The target is a DUF4939 domain-containing protein from Pseudocrenilabrinae, possibly just one domain of it: KDKRNLVISGSAPPVSPTPASTEPPERSLPAPEPFSGEFDKCGGFLTQITLQFCQLQRTYETDGAKIAFMVQLLCGQALNWAQAVLRTAPDISYEDFLTKFKSSSSWEETQIP

The starting binder is an antibody Fv, with each chain numbered sequentially: VH: EVQLVQSGPELKKPGASVKVSCKASGYTFTSYYMNWVRQAPGQGLEWMGWIDTDTGKPTYADDFKGRFVFSLDTSVSTAYLQISSLKAEDTAVYYCERFPKNDNWGQGTLVTVSS VL: DIQVTQSPSSLSASVGDRVTITCITSTDATYFLNWYQQKPGKVPKLLISGAKFLQPGVPSRFSGSGSGTDFTLTISSLQPEDVATYYCLQNVDDVATFGQGTKVEIK

Backbone model:
């Protein structure tokens, strides 16, 4: 019964384990250009951010690492927006941060205090 | 490779003006703000403000509103800092720095103001 | 009025010592606190962004920690090439503010 729980999980793991330390270093990608809050550049910025996280999964495996990467590319009103959000929700998940970012697609609107 | 190359040292008398240049290469100039940072001799770093290189709109720290003017020539990817009515206390090294991703600094320009 | 208080103003330590430098901000800076190193006669260099995210090429003996308003830069084993002045920087709204700096020397 104890061994059946391991087998019932549906995992038929390979016999040989993959050592984590032998993986090659992740390849660098061109840095995304900064985002200052121009509405028509938001989609391109998010596409570049997503590409970074998909290609560099080990580097950006935590919510904090993702938020930090995104924030360090912000300037102008986009930076001010991020500061307001993170001031009120310092423990926010990346998923929720991204959702708030997307729902604020009009970056010329007043920030929510 | 990103480079910010500043103009050479300046020796000025009180009351004169100076214009420091910061020429950028290796990236899209109008995609990044340009910071200006002052360091008086033996002192720490002091943020002076930044300029939005796409719009030309400057933002100045409170202590730098007045005699300090940021400007651009985007045709040669160059930012400028002009200081008018120079005072002895303006003696410092002036740095330009690309923002965001704050790891690209100019080499600094020493401006010395003395009688 | 944004204030950033850095301590100590200077310290002297031996090669191999663990060194800590603190930075206290007047408002939450968790993702907006950077650490810089300036070696004598050189331009400043960014070490850490977002309080704890080490920049590429920075030795792993450097680390950052803290959140909210209290932040620490740690050098786990001080090396001779680490002689420098260290600055924290906070961005908030349209204002950036450097700490006063911490001069680190070898005994």
């Amino acid at each position: 019964k104890d061994k059946r729980n391991l087998v019932i999980s549906g995992s038929a793991p390979p016999v040989s384990p993959t050592p984590a330390s032998t993986e090659p270093p992740e390849r660098s990608l061109p840095a995304p250009e900064p985002f200052s809050g121009e509405f028509d550049k938001c989609g391109g910025f998010l596409t570049q951010i997503t590409l970074q996280f998909c290609q560099l999964q080990r580097t950006y495996e935590t919510d904090g690492a993702k938020i930090a990467f995104m924030v360090q590319l912000l300037c102008g009103q986009a930076l001010n927006w991020a500061q307001a959000v993170l001031r009120t929700a310092p423990d926010i998940s990346y998923e929720d941060f991204l959702t708030k970012f997307k729902s604020s697609s009009s970056w010329e609107e007043t920030q929510i205090p | 490779e990103v480079q910010l190359v500043q103009s050479g040292p300046e020796l000025k008398k009180p009351g004169a003006s100076v214009k420091v240049s910061c020429k950028a290469s290796g990236y899209t100039f109008t995609s990044y703000y340009m910071n200006w940072v002052r360091q008086a001799p033996g002192q720490g770093l002091e943020w002076m403000g930044w300029i939005d290189t796409d719009t030309g709109k400057p933002t100045y720290a409170d202590d730098f509103k007045g005699r300090f003017v940021f400007s651009l020539d985007t045709s040669v990817s160059t930012a400028y800092l002009q200081i008018s009515s120079l005072k002895a206390e303006d003696t410092a090294v002036y740095y330009c720095e690309r923002f965001p991703k704050n790891d690209n600094w100019g080499q600094g320009t020493l401006v010395t103001v003395s009688s | 009025d944004i204030q950033v208080t850095q301590s100590p103003s200077s310290l002297s330590a031996s090669v191999g010592d663990r060194v800590t430098i603190t930075c206290i901000t007047s408002t939450d800076a968790t993702y907006f606190l950077n650490w810089y190193q300036q070696k004598p006669g050189k331009v400043p260099k960014l070490l850490i962004s977002g309080a704890k995210f080490l920049q590429p090429g920075v030795p792993s003996r450097f680390s950052g920690s803290g959140s909210g308003t209290d932040f620490t830069l740690t050098i786990s084993s001080l090396q001779p090439e680490d002689v420098a002045t260290y600055y924290c920087l906070q961005n908030v709204d349209d204002v950036a503010t450097f700490g006063q700096g911490t001069k680190v020397e070898i005994k």

The site has a helical part and a loop part. Light-chain Tyr31, Phe32 and Phe53 cover a mostly nonpolar helical face that includes target Ala65, Ile67, Ala68, Val71, Leu79 and Leu86, while CDR-L3 makes polar contacts with target Asn80, Gln83 and Arg87. The heavy chain meets the target loops around Glu33, Pro34 and Cys75. All structures here are computed, and every verdict on binding comes from a prediction of the interface, with nothing measured.

With proline in place of heavy-chain Thr28 and arginine in place of light-chain Tyr31, predicted association with the target deteriorates sharply. Thr28 hydrogen-bonds to target Glu33, and Tyr31 lies against target Gly64, Ile67, Ala68 and Leu86. Proline has no hydroxyl to offer, and arginine brings charge to a greasy patch, so either could be responsible. The mutant cannot be placed reliably, and the starting sequence remains the working design.

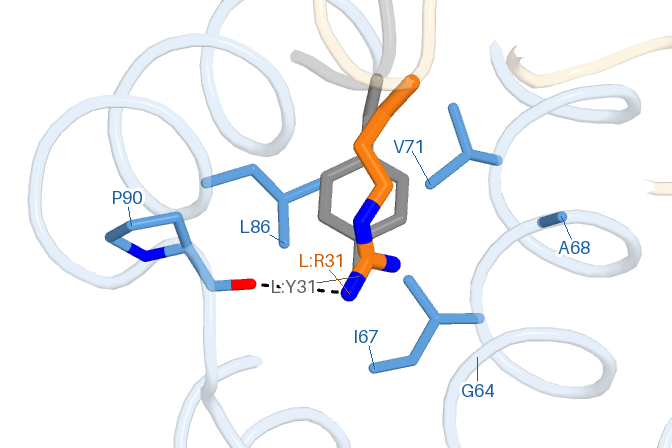
Arginine in place of light-chain Tyr31 near target Ile67, Ala68 and Leu86, with the old side chain gray, the new one orange and target residues blue. Only one of the repeated predictions is pictured each time, with dashes for its possible hydrogen bonds; only those that persist from model to model count as bonds in the text.

Methionine in place of heavy-chain Tyr32 and tyrosine in place of light-chain Asn91 are evaluated next, and the result is a far looser predicted binder. Locally, little looks amiss: Met32 still touches target Pro34, and Tyr91 keeps the backbone hydrogen bond to target Gln83 while reaching Leu79. Heavy-chain Tyr33 also gains target Leu79. However, heavy-chain Phe99 loses target Cys75 and Leu79, and heavy-chain Ser31 loses its bond to target Glu33. The cost may lie in these disturbed neighbors.

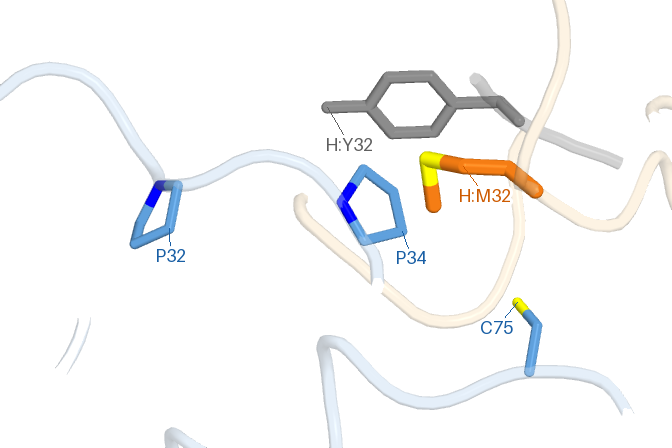
Methionine in place of heavy-chain Tyr32, with target Pro32, Pro34 and Cys75.

Modeled together, asparagine in place of heavy-chain Tyr32 and aspartate in place of light-chain Phe53 appear to impair binding severely. No dependable arrangement of the complex emerges. The original rings cover target Pro34 and target Gly64, Ala65 and Ala68, respectively. Small polar groups would plausibly cover these surfaces poorly, and burying an aspartate without a partner is expensive.

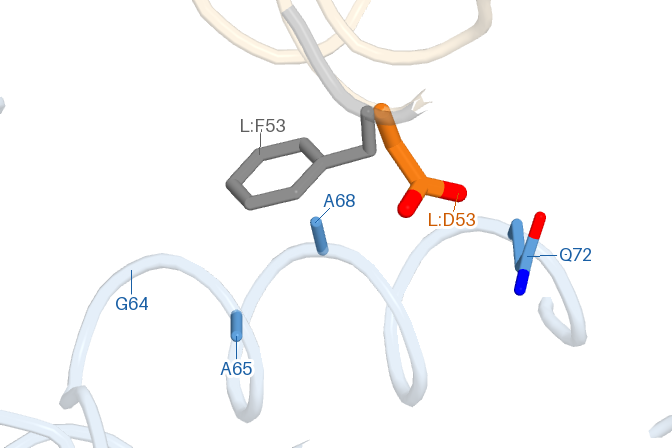
Aspartate in place of light-chain Phe53, overlaid on the earlier pose beside target Gly64, Ala65, Ala68 and Gln72.

Should the light chain carry histidine in place of Tyr31 and alanine in place of Val92, its predicted affinity falls. The binder shifts on the target. His31 keeps target Leu86 and finds Pro90, hydrogen-bonding to its backbone, but leaves Gly64, Ile67 and Ala68. Ala92 makes a backbone hydrogen bond to target Arg87, which valine only grazes. The new bonds apparently do not repay the lost nonpolar coverage.

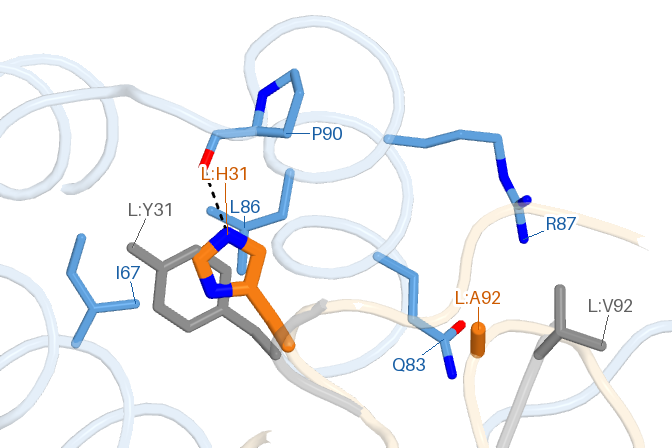
Histidine in place of light-chain Tyr31 and alanine in place of light-chain Val92, with the old binder overlaid on the new pose near target Gln83, Leu86, Arg87 and Pro90.

If valine goes in place of heavy-chain Tyr33 and phenylalanine in place of light-chain Tyr31, the binder is expected to bind much worse. Phenylalanine removes only a hydroxyl, whereas valine removes the ring that rests on target Cys75. That makes valine a tempting suspect, but there is no trustworthy pose to inspect and neither swap is tested alone.

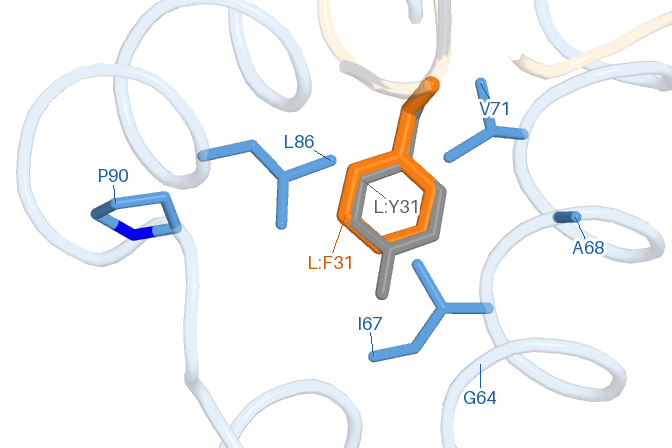
Phenylalanine in place of light-chain Tyr31, overlaid on the earlier pose near target Ile67, Ala68 and Leu86.

Carrying lysine in place of heavy-chain Pro100 and proline in place of light-chain Ser49, the binder is badly impaired in predicted binding. Pro100 nestles against target Pro34, Leu73 and Cys75, an awkward spot for a long, charged side chain. Ser49, a framework residue, hydrogen-bonds to target Gln72, and proline would remove its hydroxyl and constrain the backbone. These remain inferences, since the mutant finds no convincing placement.

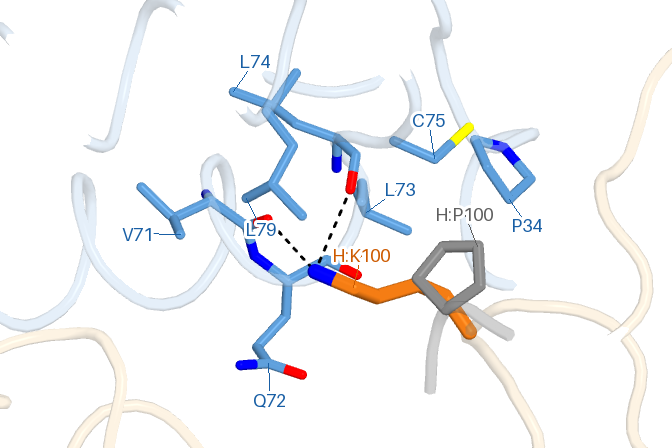
Lysine in place of heavy-chain Pro100, with target Pro34, Leu73 and Cys75.

With tryptophan in place of light-chain Tyr31 and leucine in place of light-chain Phe32, modeled association seems to weaken. Trp31 retains target Ile67, Ala68 and Leu86, giving up Gly64. Leu32 keeps target Leu79 and Gln83 but loses phenylalanine's contacts with Val71, Ala82 and Leu86. Leucine may be too small to span this stretch of surface.

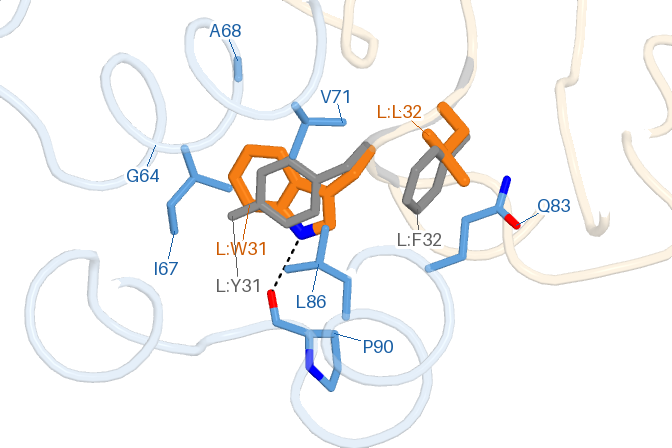
Tryptophan in place of light-chain Tyr31 and leucine in place of light-chain Phe32, with the old binder overlaid on the new pose near target Ile67, Val71, Gln83 and Leu86.

The next mutant has alanine in place of light-chain Val92 and asparagine in place of light-chain Asp94, and it is a tighter predicted binder than the working design. Ala92 again makes the backbone bond to target Arg87, perhaps because a smaller side chain lets the loop approach. Yet Asn94 only brushes target Asn80, to which aspartate hydrogen-bonds, and light-chain Asp93 loses its salt bridge with target Arg87. The contacts do not fully explain the gain. Both swaps enter the working design.

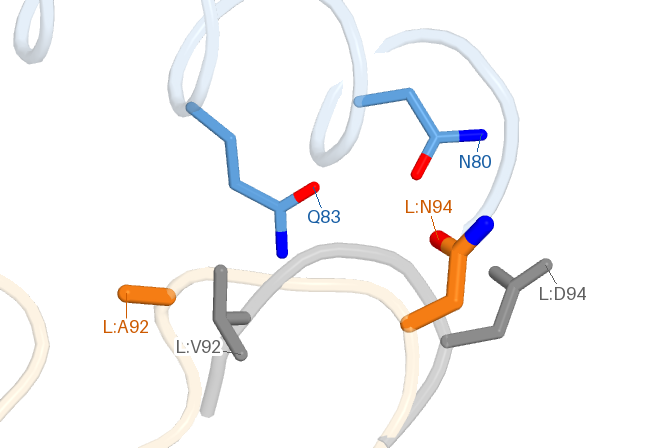
Alanine in place of light-chain Val92 and asparagine in place of light-chain Asp94, with the old binder overlaid on the new pose near target Asn80 and Gln83.

What is modeled now is arginine in place of light-chain Lys52, and it appears to leave binding about the same. Neither side chain touches the target consistently, and the charge is conserved. The working design keeps lysine.

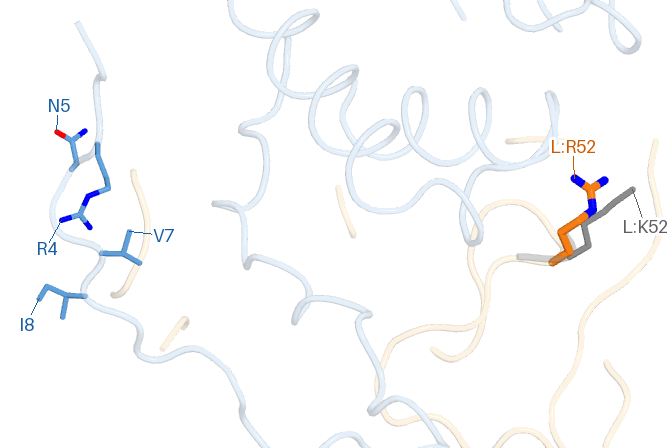
Arginine in place of light-chain Lys52, with target Arg4, Asn5, Val7 and Ile8.

Should the binder carry glutamate in place of heavy-chain Ser31 and phenylalanine in place of light-chain Thr30, its computed affinity drops steeply. Ser31 hydrogen-bonds to target Glu33, so glutamate would put one acid beside another. Thr30 has no lasting target contact, though a bulky ring could disturb its loop. The mutant's placement is too uncertain to distinguish these explanations.

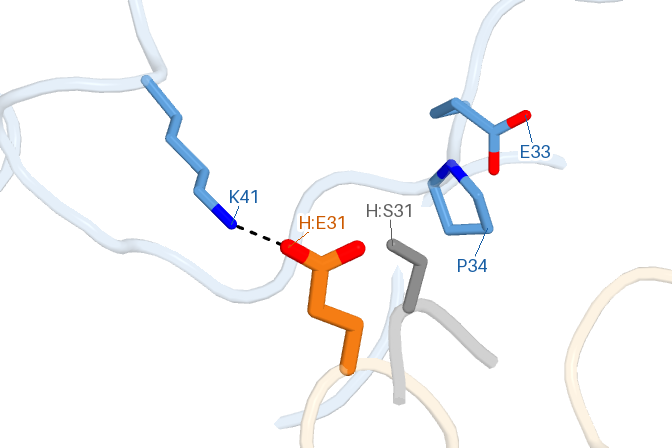
Glutamate in place of heavy-chain Ser31, with target Glu33, Pro34 and Lys41.

If leucine is put in place of both heavy-chain Phe99 and light-chain Phe53, the binder is predicted to bind about equally well. Leu99 loses the ring's hold on target Cys75 and Leu79. Leu53 keeps target Ala68 and trades Gly64 and Ala65 for Tyr60 and Phe69. Light-chain Tyr31 also gains a bond to the backbone of target Pro90, while light-chain Ser49 fits less closely against target Gln72. Gains and losses may cancel, and the working design stays as it is.

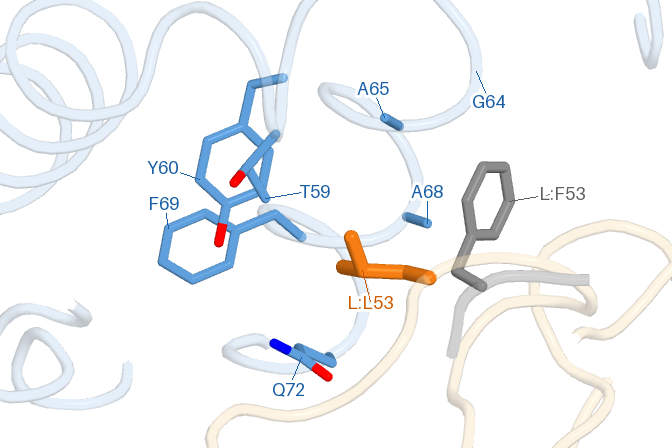
Leucine in place of light-chain Phe53, with target Tyr60, Ala65, Ala68 and Phe69.

Carrying asparagine in place of light-chain Tyr31, the binder is greatly impaired in modeled binding. Asn31 retains only target Leu86, leaving Gly64, Ile67 and Ala68 behind. As this is a single swap, the loss belongs to this position, and it suggests that the patch needs a broad side chain to cover it.

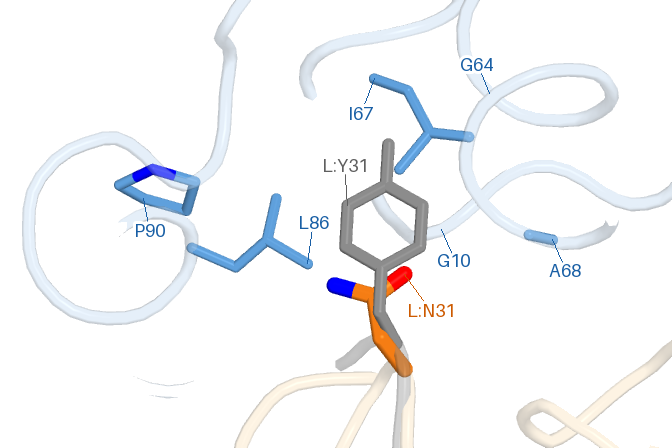
Asparagine in place of light-chain Tyr31, with target Gly64, Ile67, Ala68 and Leu86.

With leucine in place of light-chain Phe53 on its own, predicted association improves. Leu53 again moves from target Gly64 and Ala65 to Tyr60 and Phe69 while keeping Ala68. Its branched shape probably suits this hydrophobic corner better than a flat ring, even though heavy-chain Pro100 and light-chain Ser49 lose some packing against target Gln72. It joins the working design. The comparison also implies that heavy-chain Leu99 offsets this benefit in the earlier double mutant.

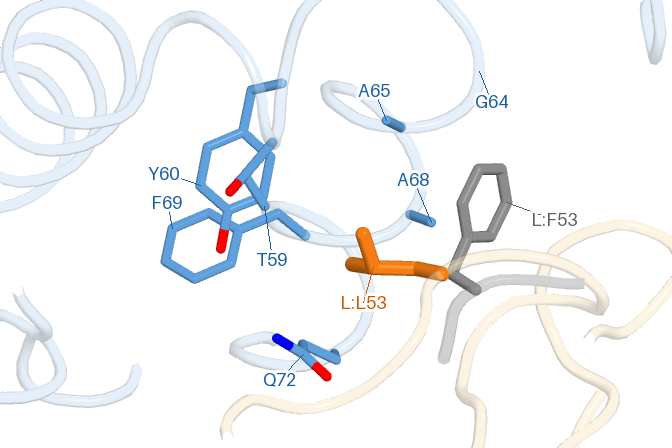
Leucine in place of light-chain Phe53, with target Tyr60, Ala68, Phe69 and Gln72.

Arginine in place of light-chain Lys52 and leucine in place of light-chain Ala96 are evaluated together, and they give a tighter predicted binder. Arg52 now lies against target Gly64 and Ala65, the surface vacated when light-chain Phe53 becomes leucine. That could explain why a previously neutral swap might help here. Position 96 makes no sustained target contact before or after, but leucine could act within the antibody, so the credit cannot be divided. Both are carried forward.

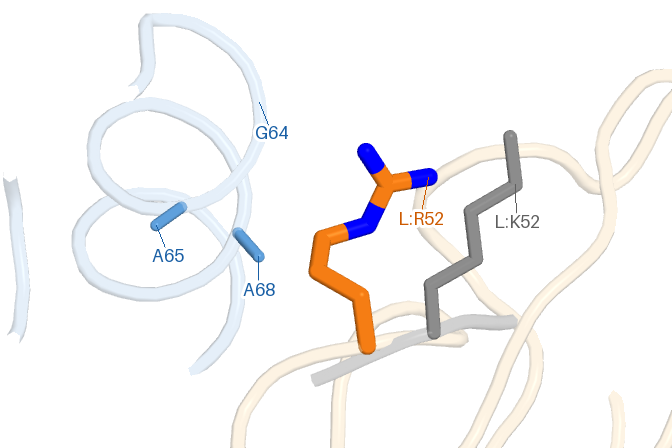
Arginine in place of light-chain Lys52, with target Gly64, Ala65 and Ala68.

When tyrosine in place of light-chain Phe32 and leucine in place of light-chain Arg52 are modeled, binding appears to suffer heavily. Tyr32 keeps target Val71 and Gln83 but loses Leu79 and Leu86, perhaps because its hydroxyl fits poorly there. Leu52 keeps target Ala65 but loses Gly64. Light-chain Ala92 also loses its bond to target Arg87, and heavy-chain Pro100 its contact with target Leu74. The salt bridge from light-chain Asp93 to target Arg87 returns without rescuing the mutant.

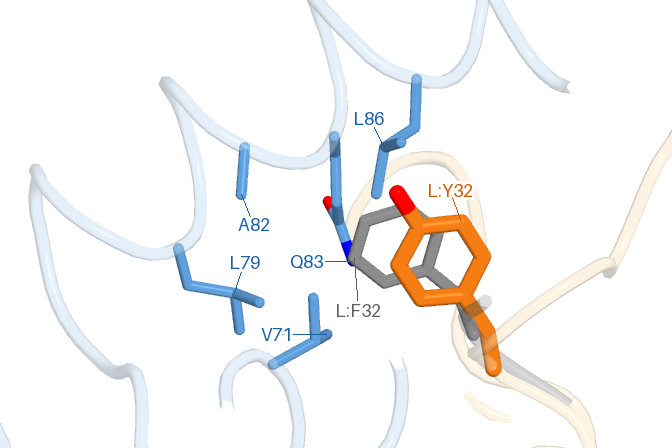
Tyrosine in place of light-chain Phe32, with target Val71, Leu79, Gln83 and Leu86.

Should the binder carry tryptophan in place of light-chain Tyr31 alone, its expected affinity holds roughly steady. Trp31 covers the same target residues as tyrosine and adds a hydrogen bond to the backbone of target Pro90, with no clear benefit. This points toward light-chain Leu32 as the trouble in the earlier tryptophan mutant, although the background has since changed. Tyrosine stays.

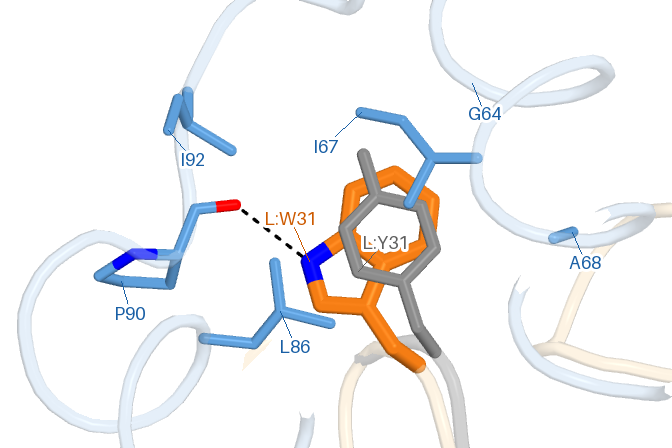
Tryptophan in place of light-chain Tyr31, with target Ile67, Ala68, Leu86 and Pro90.

If leucine goes in place of heavy-chain Phe99 and arginine in place of light-chain Tyr31, the binder is predicted to bind far worse. Both swaps remove rings from nonpolar target surfaces, one at Cys75 and Leu79 and the other around Ile67 and Leu86. Leu99 has previously been compatible with a defined complex, whereas neither Arg31 mutant settles into one, making arginine the likelier culprit.

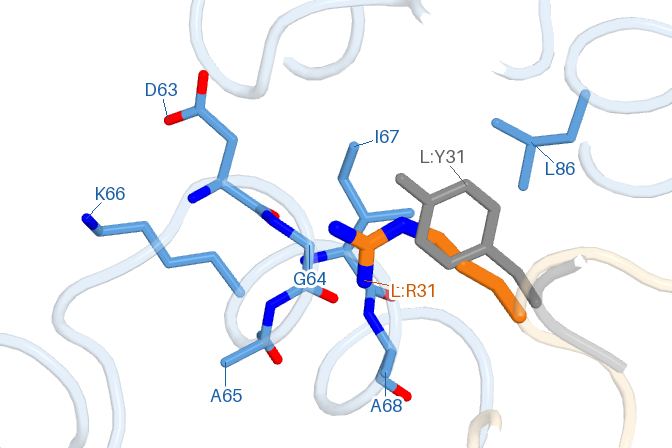
Arginine in place of light-chain Tyr31, overlaid on the earlier pose near target Gly64, Ile67, Ala68 and Leu86.

Carrying serine in place of light-chain Tyr31 and arginine in place of light-chain Pro56, the binder is strongly impaired in computed binding. Ser31 only skims target Ile67, Val71 and Leu86. Arg56 keeps proline's contact with target Ser28 and adds a hydrogen bond, but heavy-chain Phe99 loses target Cys75 and light-chain Ala92 loses its bond to target Arg87. The result resembles that of Asn31, so the missing ring is a plausible cause.

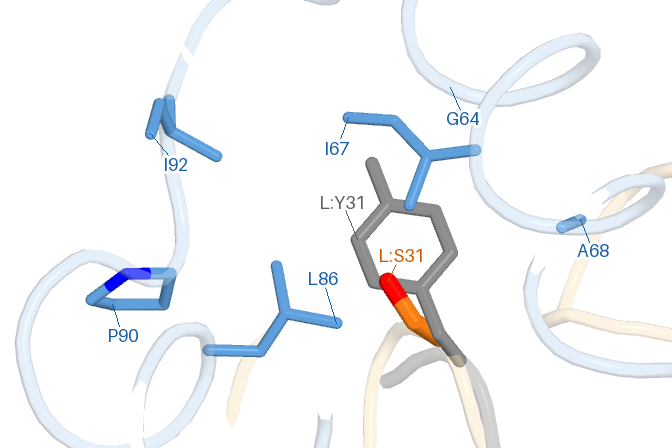
Serine in place of light-chain Tyr31, with target Gly64, Ile67, Ala68 and Leu86.

The best design overall is therefore the working design with light-chain Arg52, Leu53, Ala92, Asn94 and Leu96, and an unchanged heavy chain: VH: EVQLVQSGPELKKPGASVKVSCKASGYTFTSYYMNWVRQAPGQGLEWMGWIDTDTGKPTYADDFKGRFVFSLDTSVSTAYLQISSLKAEDTAVYYCERFPKNDNWGQGTLVTVSS VL: DIQVTQSPSSLSASVGDRVTITCITSTDATYFLNWYQQKPGKVPKLLISGARLLQPGVPSRFSGSGSGTDFTLTISSLQPEDVATYYCLQNADNVLTFGQGTKVEIK

Its modeled interface is confident, and it is predicted to bind far better than the start. In this complex, light-chain Asn94 does hydrogen-bond to target Asn80.

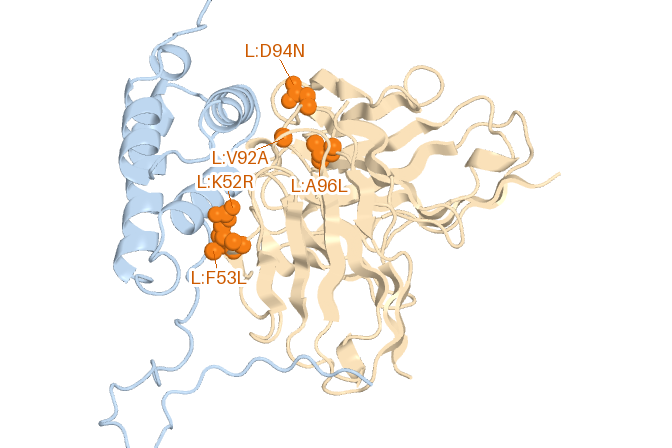
The final complex, with the target pale blue, the binder pale orange and side chains that differ from the start as orange spheres.

For this target, the predictions favor broad nonpolar coverage of the helical face. Light-chain position 31 wants a large aromatic, tyrosine or tryptophan, over target Ile67, Ala68 and Leu86. Light-chain position 32 does best as phenylalanine against target Val71, Leu79 and Leu86, and position 53 as leucine against target Tyr60, Ala68 and Phe69. Light-chain Arg52 with Leu96, and Ala92 with Asn94, are supported as pairs.

At the target loops, the predictions favor keeping heavy-chain Tyr32, Tyr33, Phe99 and Pro100 around target Pro34 and Cys75, and heavy-chain Ser31 as a hydrogen-bond donor to target Glu33. Light-chain Ser49 likewise serves target Gln72. All of that evidence comes from paired swaps, so it is less certain. The changes to avoid are small polar or charged side chains on the hydrophobic patches, an acid beside target Glu33, and trading nonpolar coverage for an extra hydrogen bond or salt bridge.